# Side-chain replacements in a minibinder against a Nonomuraea STAS domain

The target is a STAS domain-containing protein from Nonomuraea. Its site is a largely hydrophobic helical surface, rich in alanine, glycine, valine and leucine, bordered by loops and charged side chains.

Target sequence: MDALTLTTRERDGTATVSVAGEIDIATIGQLRRYVLEIVAGGVRRVVLDMTKVSFIDAAGLGAMVGLATLAAQRGVALVLGEVSAAVTRLVEVTGLGDRFAVQTG

Starting binder, a three-helix miniprotein of 74 residues: MSREEREERIRRVRQLRRDYAEAGIDPGDPRGILYFIIDTFVYAPPLPDDEEGRRGNEEVVEAARRRLAERERR

Predicted complex (target, then binder):
């Protein structure tokens, strides 16, 4: 049973989403719906805290890239916050880190 | 996408992971990771319901192909 846990903290126009578990074809729909609802809520920035992501595959990364595009279309920066080794490896190998906004503090 | 289609794609990805392990491909090797990404989209393509999801998948595949080509030129 694949499980994905999503929680949100909002402060000063930034929503920080804590993502825990596995991001793959089984869970990307849940992640997408959750994040898009926050984007529709009018924040300027969504930060994904992915320190507890134990697994991510190519479909998961594709979904995250698509989410970054959708957020940017609405003027919302999708930022990768702190990430697990699994996320780091996939992002570094593909070179897709620049598809996500840079955290400015 | 139906539940049956999603479960089949999950099984195909798991089989692909076993095939790479049996071939002795180091899971931390960047070239192996790039080949695995490309193979995943060939043998178990995700079928997202929206255009942005499809474009995101295409970007990942194109990035993997570009990075693999860069490594082979060195």
């Amino acid at each position: 049973m694949d499980a994905l846990t999503l929680t949100t903290r909002e402060r000063d126009g930034t929503a920080t989403v804590s993502v825990a578990g596995e991001i793959d074809i089984a869970t990307i729909g849940q992640l997408r719906r959750y994040v898009l609802e926050i984007v529709a809520g009018g924040v300027r920035r969504v930060v994904l805290d992915m320190t507890k992501v134990s697994f991510i595959d190519a479909a998961g990364l594709g979904a995250m890239v698509g989410l970054a595009t959708l957020a940017a279309q609405r003027g919302v920066a999708l930022v990768l916050g702190e990430v697990s080794a699994a996320v780091t490896r996939l992002v570094e190998v593909t070179g897709l880190g620049d598809r996500f906004a840079v955290q400015t503090g | 996408m139906s539940r049956e289609e999603r479960e089949e794609r999950i099984r195909r990805v798991r089989q692909l992971r076993r095939d790479y392990a049996e071939a002795g491909i180091d899971p931390g090797d960047p070239r192996g990771i790039l080949y695995f990404i490309i193979d995943t989209f060939v043998y178990a393509p995700p079928l997202p319901d929206d255009e942005e999801g499809r474009r995101g998948n295409e970007e990942v595949v194109e990035a993997a192909r570009r990075r693999l080509a860069e490594r082979e030129r060195r």

All structures and binding effects described here come from computation, and none has been measured in the laboratory. Each design is made from the best design so far and compared with it.

## Arg6→Met, Leu34→His and Phe41→Val

In the starting binder, Arg6 hydrogen-bonds to the backbone of target Ala26, while Leu34 and Phe41 rest on target Val93 and Ala58. Replacing all three is predicted to impair binding. Met6 shifts to target Ile25, His34 has no lasting partner, and Val41 only grazes Ala58. Lost hydrophobic packing is a plausible cause, though no one replacement can be blamed.

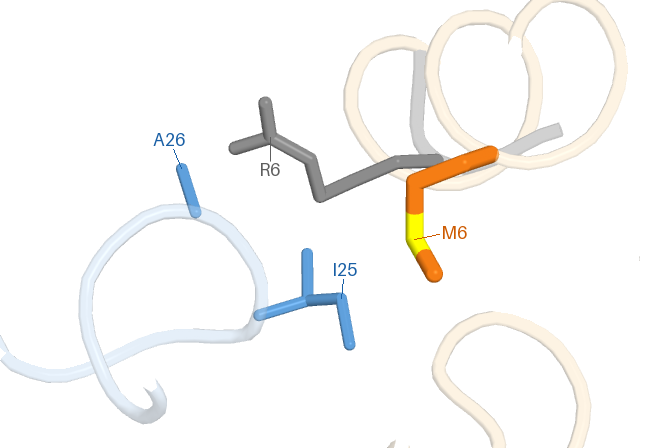
Arg6→Met beside target Ile25 and Ala26, with the old side chain gray, the new one orange and target residues blue. Each close-up shows one of several predicted models, with close polar atoms joined by dashes; a bond that most other predictions lack is treated as absent in the text.

## Pro46→Ile, Gly56→Ile and Glu59→Trp

Binder Pro46 lies against target Ala59, Gly56 skims target Gly62, Val65 and Gly66, and Glu59 meets Val65 and forms a salt bridge with target Arg99. This design comes out far behind in the prediction. It has no reliable docking geometry, perhaps because the added bulk holds helix 3 off the target.

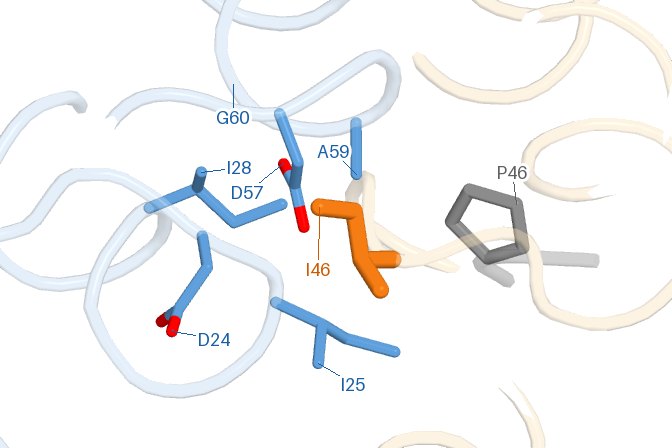
Pro46→Ile, overlaid on the earlier design's pose, near target Ile25, Asp57 and Ala59.

## Glu52→Ala, Gly56→Ser and Arg67→Leu

These replacements take in binder Gly56 and two other helix 3 residues: Glu52, against target Gly66 and Leu70, and Arg67, which touches target Thr94 and hydrogen-bonds to the backbone of Glu92 and Val93. The combination is predicted to be deleterious. The complex is too uncertain to interpret, although a leucine side chain cannot supply arginine's hydrogen bonds.

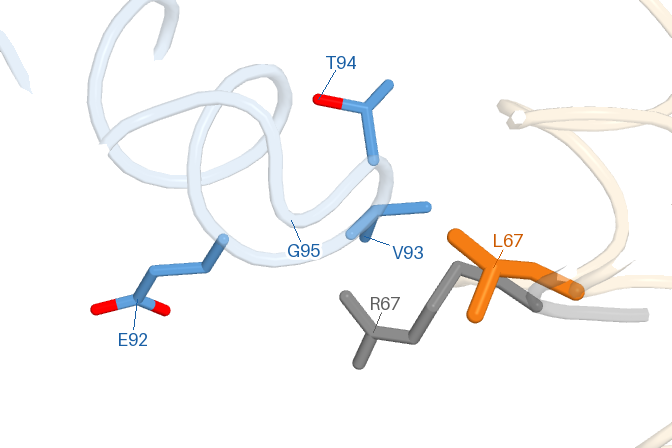
Arg67→Leu beside target Glu92, Val93 and Thr94.

## Glu52→Ala, Glu59→Asn and Arg67→Asn

Three charged binder residues, whose target partners include Leu70, Arg99 and Glu92 respectively, become shorter and neutral. The design is inferior by the score. Ala52 keeps its packing, but Asn59 loses the salt bridge and Asn67 retains only the hydrogen bond to target Val93. The missing polar contacts may account for the decline.

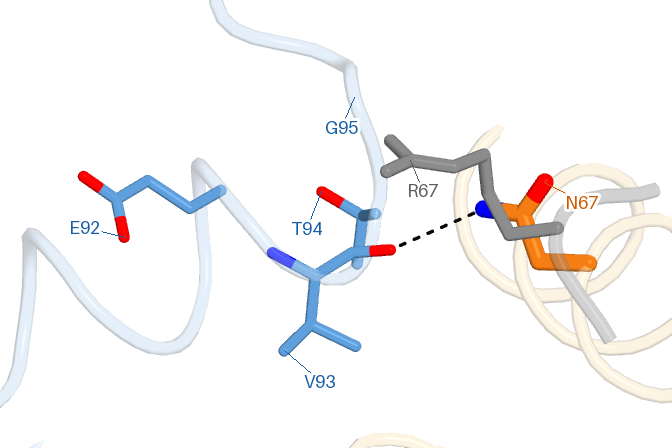
Arg67→Asn with the target stretch from Glu92 to Gly95.

## Ala64→Leu

Binder Ala64, in helix 3, makes no sustained contact with the target. Leucine here is predicted to be damaging. The binder can no longer be placed with confidence, which suggests that the larger side chain crowds either the interface or the binder's own helices.

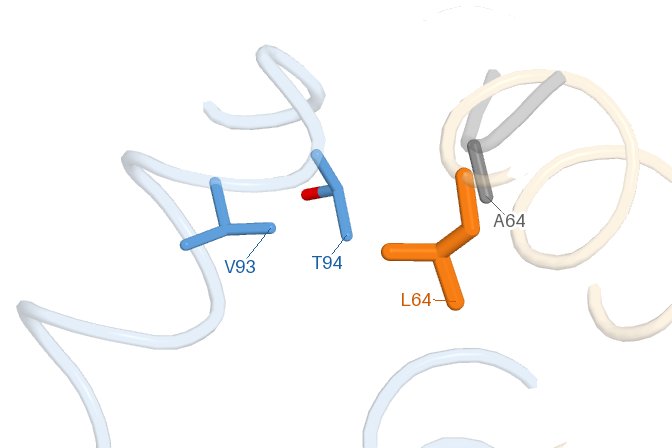
Ala64→Leu near target Val93 and Thr94.

## Pro30→Asp, Ile33→Trp and Gly56→Trp

In binder helix 2, Pro30 and Ile33 both touch target Val93, and Ile33 also reaches Arg89. Replacing them along with the lightly contacting Gly56 is predicted to impair binding severely. No dependable pose emerges. Tryptophan in the space of a glycine is an obvious suspect, but its effect is not isolated.

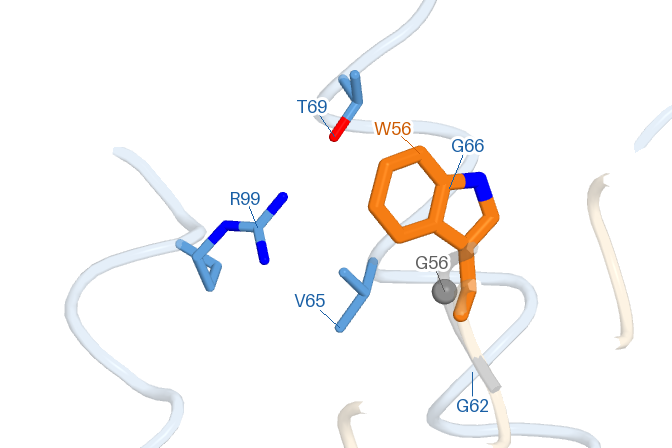
Gly56→Trp with target Gly62, Val65 and Gly66.

## Pro30→Ala

Here binder Pro30, which leans on target Val93, changes alone. The replacement is predicted to be neutral and is not kept. Ala30 makes the same contact, so the proline ring seems dispensable.

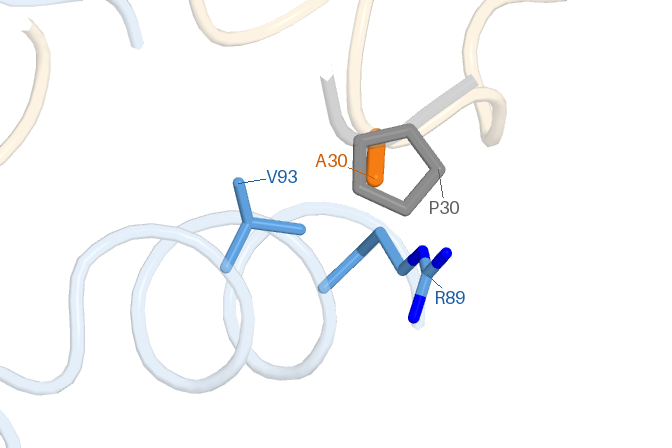
Pro30→Ala beside target Arg89 and Val93.

## Gly56→Thr

Binder Gly56, just within reach of target Gly62, Val65 and Gly66, receives a small branched side chain. The design comes out behind in the prediction. Thr56 does settle against Val65 and Gly66, but binder Asp50 loses its salt bridge to target Arg32, and binder Val60 leaves target Leu61. Even modest bulk here may shift helix 3, buying local contact at a cost elsewhere.

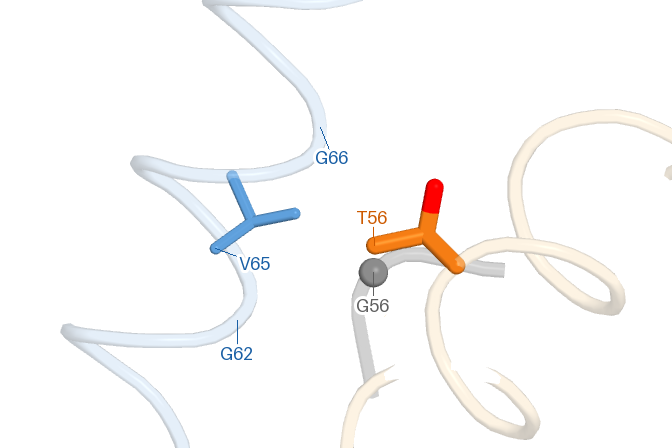
Gly56→Thr facing target Gly62, Val65 and Gly66.

## Leu34→Phe

Binder Leu34 sits on target Val93. An aromatic ring in its place is predicted to be tolerated, without gain, so the starting binder remains the best design so far. Phe34 keeps the contact. Helix 1 gains salt bridges to target Glu22 and Asp24 while binder Arg67 loses part of its hold, changes that may offset each other.

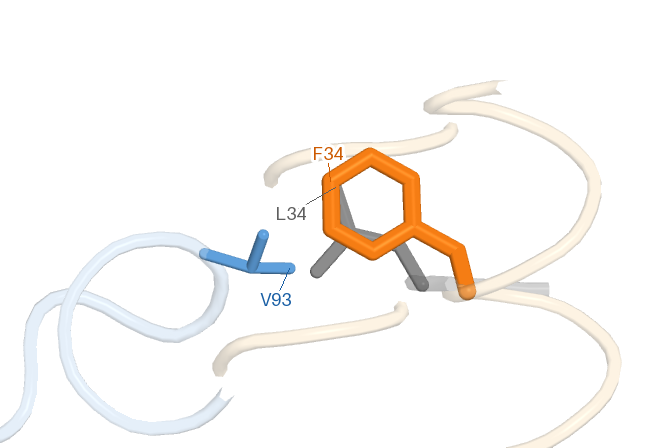
Leu34→Phe next to target Val93.

## Gly53→Ser

Early in helix 3, binder Gly53 only brushes target Gly62. Serine is predicted to improve binding, and this becomes the best design so far. Ser53 rests against target Ala63, and binder Arg17 pairs with target Glu22, although binder Arg6 and Arg67 give up some contacts. Serine probably fills a small gap, and may also steady the helix, being less flexible than glycine.

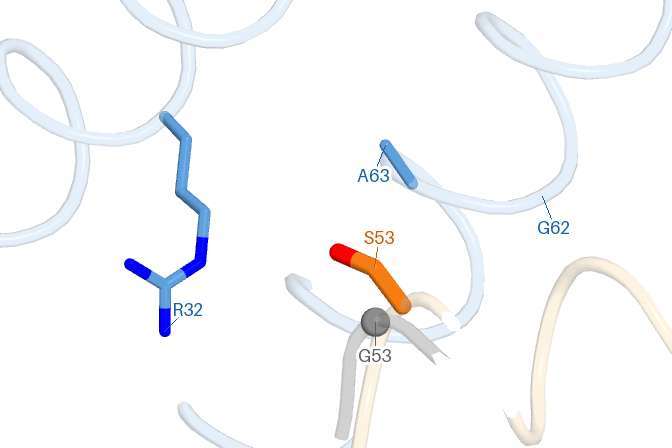
Gly53→Ser with target Arg32, Gly62 and Ala63.

## Pro45→Arg, Asn57→His and Ala64→Leu

Binder Pro45, in a loop, and Ala64 have no regular target partners, while Asn57 lightly touches target Ala58, Ala59, Gly62 and Ala63. The design is far inferior by the score, and its placement is unreliable. Ala64→Leu is already unfavorable alone in the starting binder, and histidine may add crowding.

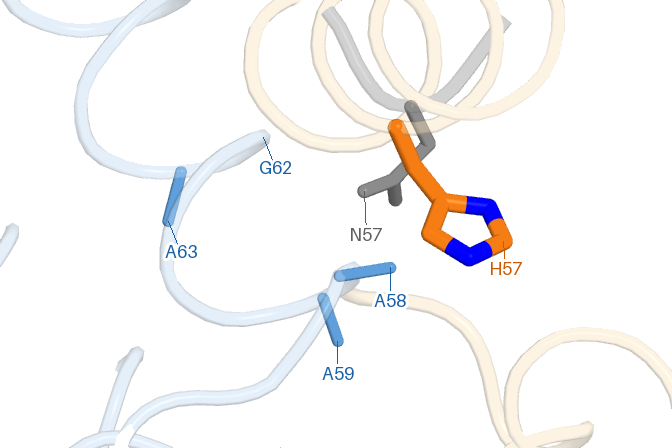
Asn57→His facing target Ala58, Ala59, Gly62 and Ala63.

## Ile33→Met

Binder Ile33 contacts target Arg89 and Val93. With methionine, the design comes out level in the prediction and is set aside. The longer, unbranched chain also reaches target Leu90, but binder Pro30 slips off Val93, possibly cancelling the benefit.

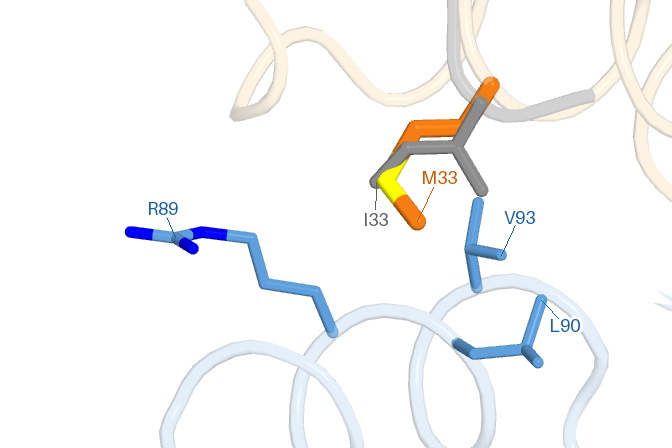
Ile33→Met among target Arg89, Leu90 and Val93.

## Leu34→Phe, Asp50→Glu and Glu59→Pro

Binder Leu34 touches target Val93, while Asp50 and Glu59 form salt bridges with target Arg32 and Arg99. Together these replacements are predicted to be highly damaging, and no trustworthy complex results. Proline is the likeliest cause, since it removes a charge and interrupts backbone hydrogen bonding in helix 3, but it is not tried alone.

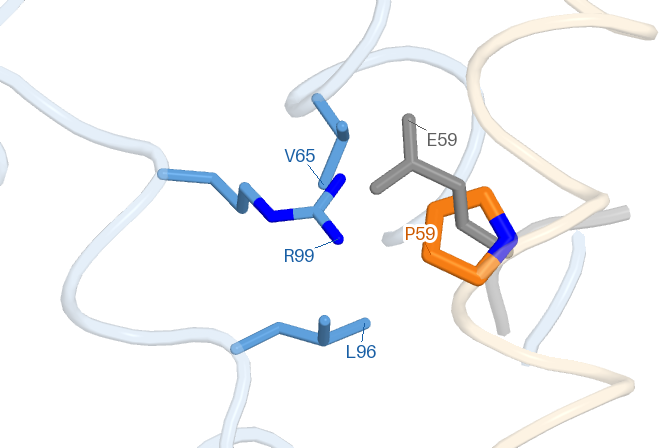
Glu59→Pro near target Val65, Leu96 and Arg99.

## Leu34→Ser, Glu52→Trp and Asn57→Asp

Binder Leu34 covers target Val93, Glu52 lies along target Gly66 and Leu70, and Asn57 grazes the target helix around Ala59. This design falls far behind in the prediction, with no credible pose to inspect. Lost hydrophobic contact, added bulk and a charge facing a nonpolar surface could each contribute.

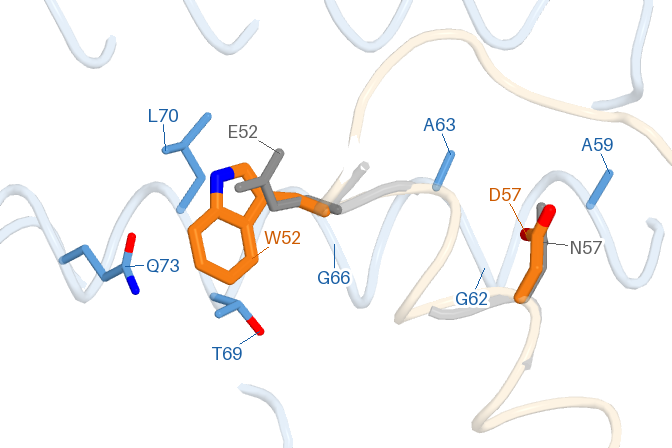
Glu52→Trp and Asn57→Asp along target Ala59, Gly62, Gly66 and Leu70.

## Pro27→Lys

Binder Pro27, in the loop before helix 2, has only marginal contact with target Arg89. Lysine is predicted to be neutral, and the design is not adopted. Lys27 finds no stable partner, consistent with a position outside the interface proper.

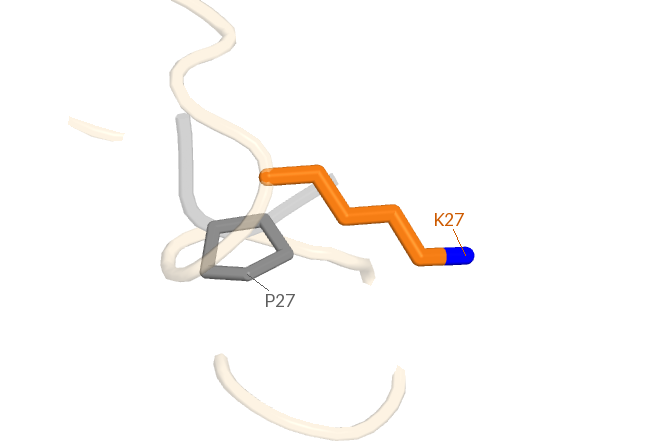
Pro27→Lys, with no target residue close enough to be drawn.

## Pro46→Ala

The ring of binder Pro46, in the loop before helix 3, sits on target Ala59. Trimming it is predicted to be deleterious. Ala46 loses that contact, and binder Asp50 packs less closely with target Arg32. Proline probably provides both a nonpolar surface and a restraint on the loop's shape.

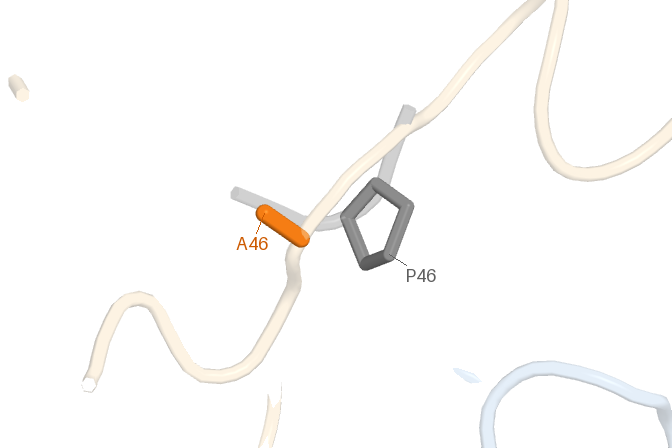
Pro46→Ala, with the old binder overlaid on the new pose and no target residue near enough to be drawn.

## Pro27→Lys, Ile33→Met and Asp50→Asn

Binder Pro27 skims target Arg89, Ile33 touches Arg89 and Val93, and Asp50 pairs with target Arg32. The combination is predicted to be advantageous, and all three replacements join Ser53 in the best design so far. Lys27 has no steady partner, Met33 keeps isoleucine's contacts, and Asn50 stays against Arg32 without the salt bridge. These contacts do not explain the gain. The first two replacements are neutral singly, so either Asn50 or a joint effect may be responsible.

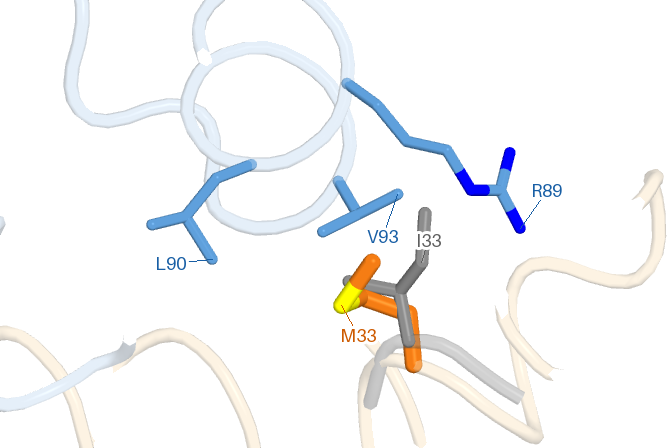
Ile33→Met beside target Arg89, Leu90 and Val93.

## Arg31→Lys, Met33→Ile and Arg73→Ala

Binder Arg31 and Arg73 make no persistent target contacts, whereas Met33 lies against target Arg89 and Val93. The design is equivalent by the score and is not carried forward. Ile33 keeps both partners and the other two positions remain unengaged, again suggesting that either hydrophobic residue serves at position 33.

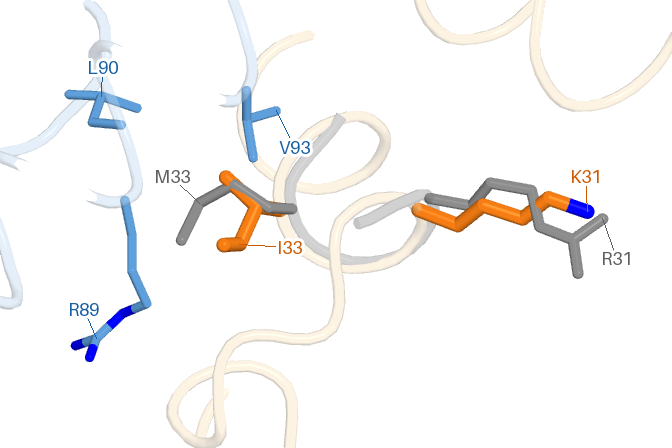
Met33→Ile and Arg31→Lys with target Arg89, Leu90 and Val93.

## Ile37→Ala

Binder Ile37, in helix 2, presses against target Ala58 and Leu90. Cutting it back to alanine is predicted to be beneficial, and the replacement is kept. Ala37 hardly reaches Ala58, but binder Met33 now meets Leu90 and binder Phe41 extends to target Ala59, while contacts from binder Arg9 and Ala63 are lost. The smaller residue may let its helix 2 neighbors seat more closely.

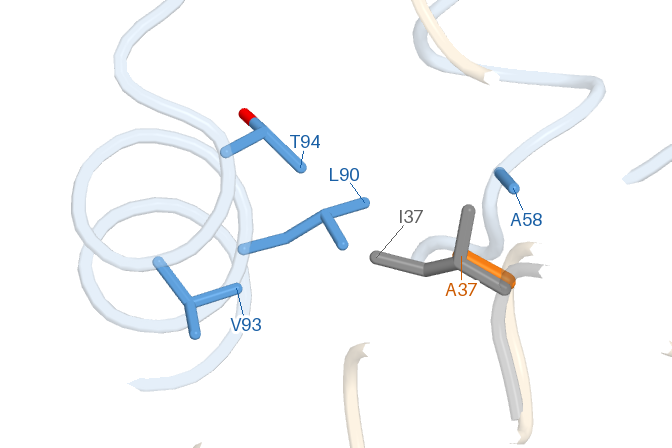
Ile37→Ala with target Ala58, Leu90, Val93 and Thr94.

## The design with Pro27→Lys, Ile33→Met, Ile37→Ala, Asp50→Asn and Gly53→Ser

The overall best design carries these five replacements. It comes out far ahead of the starting binder in the prediction, and its interface is confidently modelled.

Final sequence: MSREEREERIRRVRQLRRDYAEAGIDKGDPRGMLYFAIDTFVYAPPLPDNEESRRGNEEVVEAARRRLAERERR

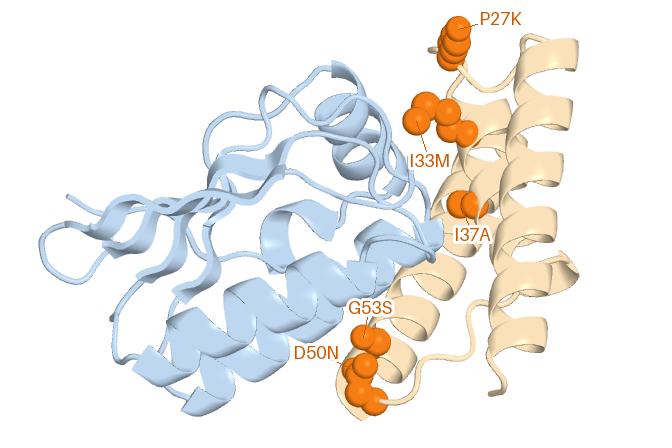
The whole final complex, with the target pale blue, the binder pale orange and side chains that differ from the start as orange spheres.

## What this target wants from a binder

The predictions favor a closely fitted hydrophobic center. On binder helix 2, methionine or isoleucine at 33 and leucine or phenylalanine at 34 cover target Val93, while Phe36 meets target Phe55 and Phe41 covers target Ala58 and Ala59. Proline is preferred to alanine at binder position 46, against target Ile25 and Ala59. On helix 3, Val60 contacts target Ala58, Leu61 and Leu96.

Complementary charges line the modelled rim: binder Arg14 pairs with target Asp2 and Asp24, Arg17 with target Glu22, Glu52 with target Arg32, and Glu59 with target Arg99. None of these is tested singly, and binder position 50 does not appear to need a charge.

Where the helices approach closely, the predictions favor small binder residues: alanine at 37, serine at 53, glycine at 56 and alanine at 64. They disfavor added bulk at 56 or 64, as well as combinations that put proline within helix 3 or strip the polar contacts of Glu59 and Arg67. On this surface, a side chain seems most useful when it also leaves its neighbors room to reach the target.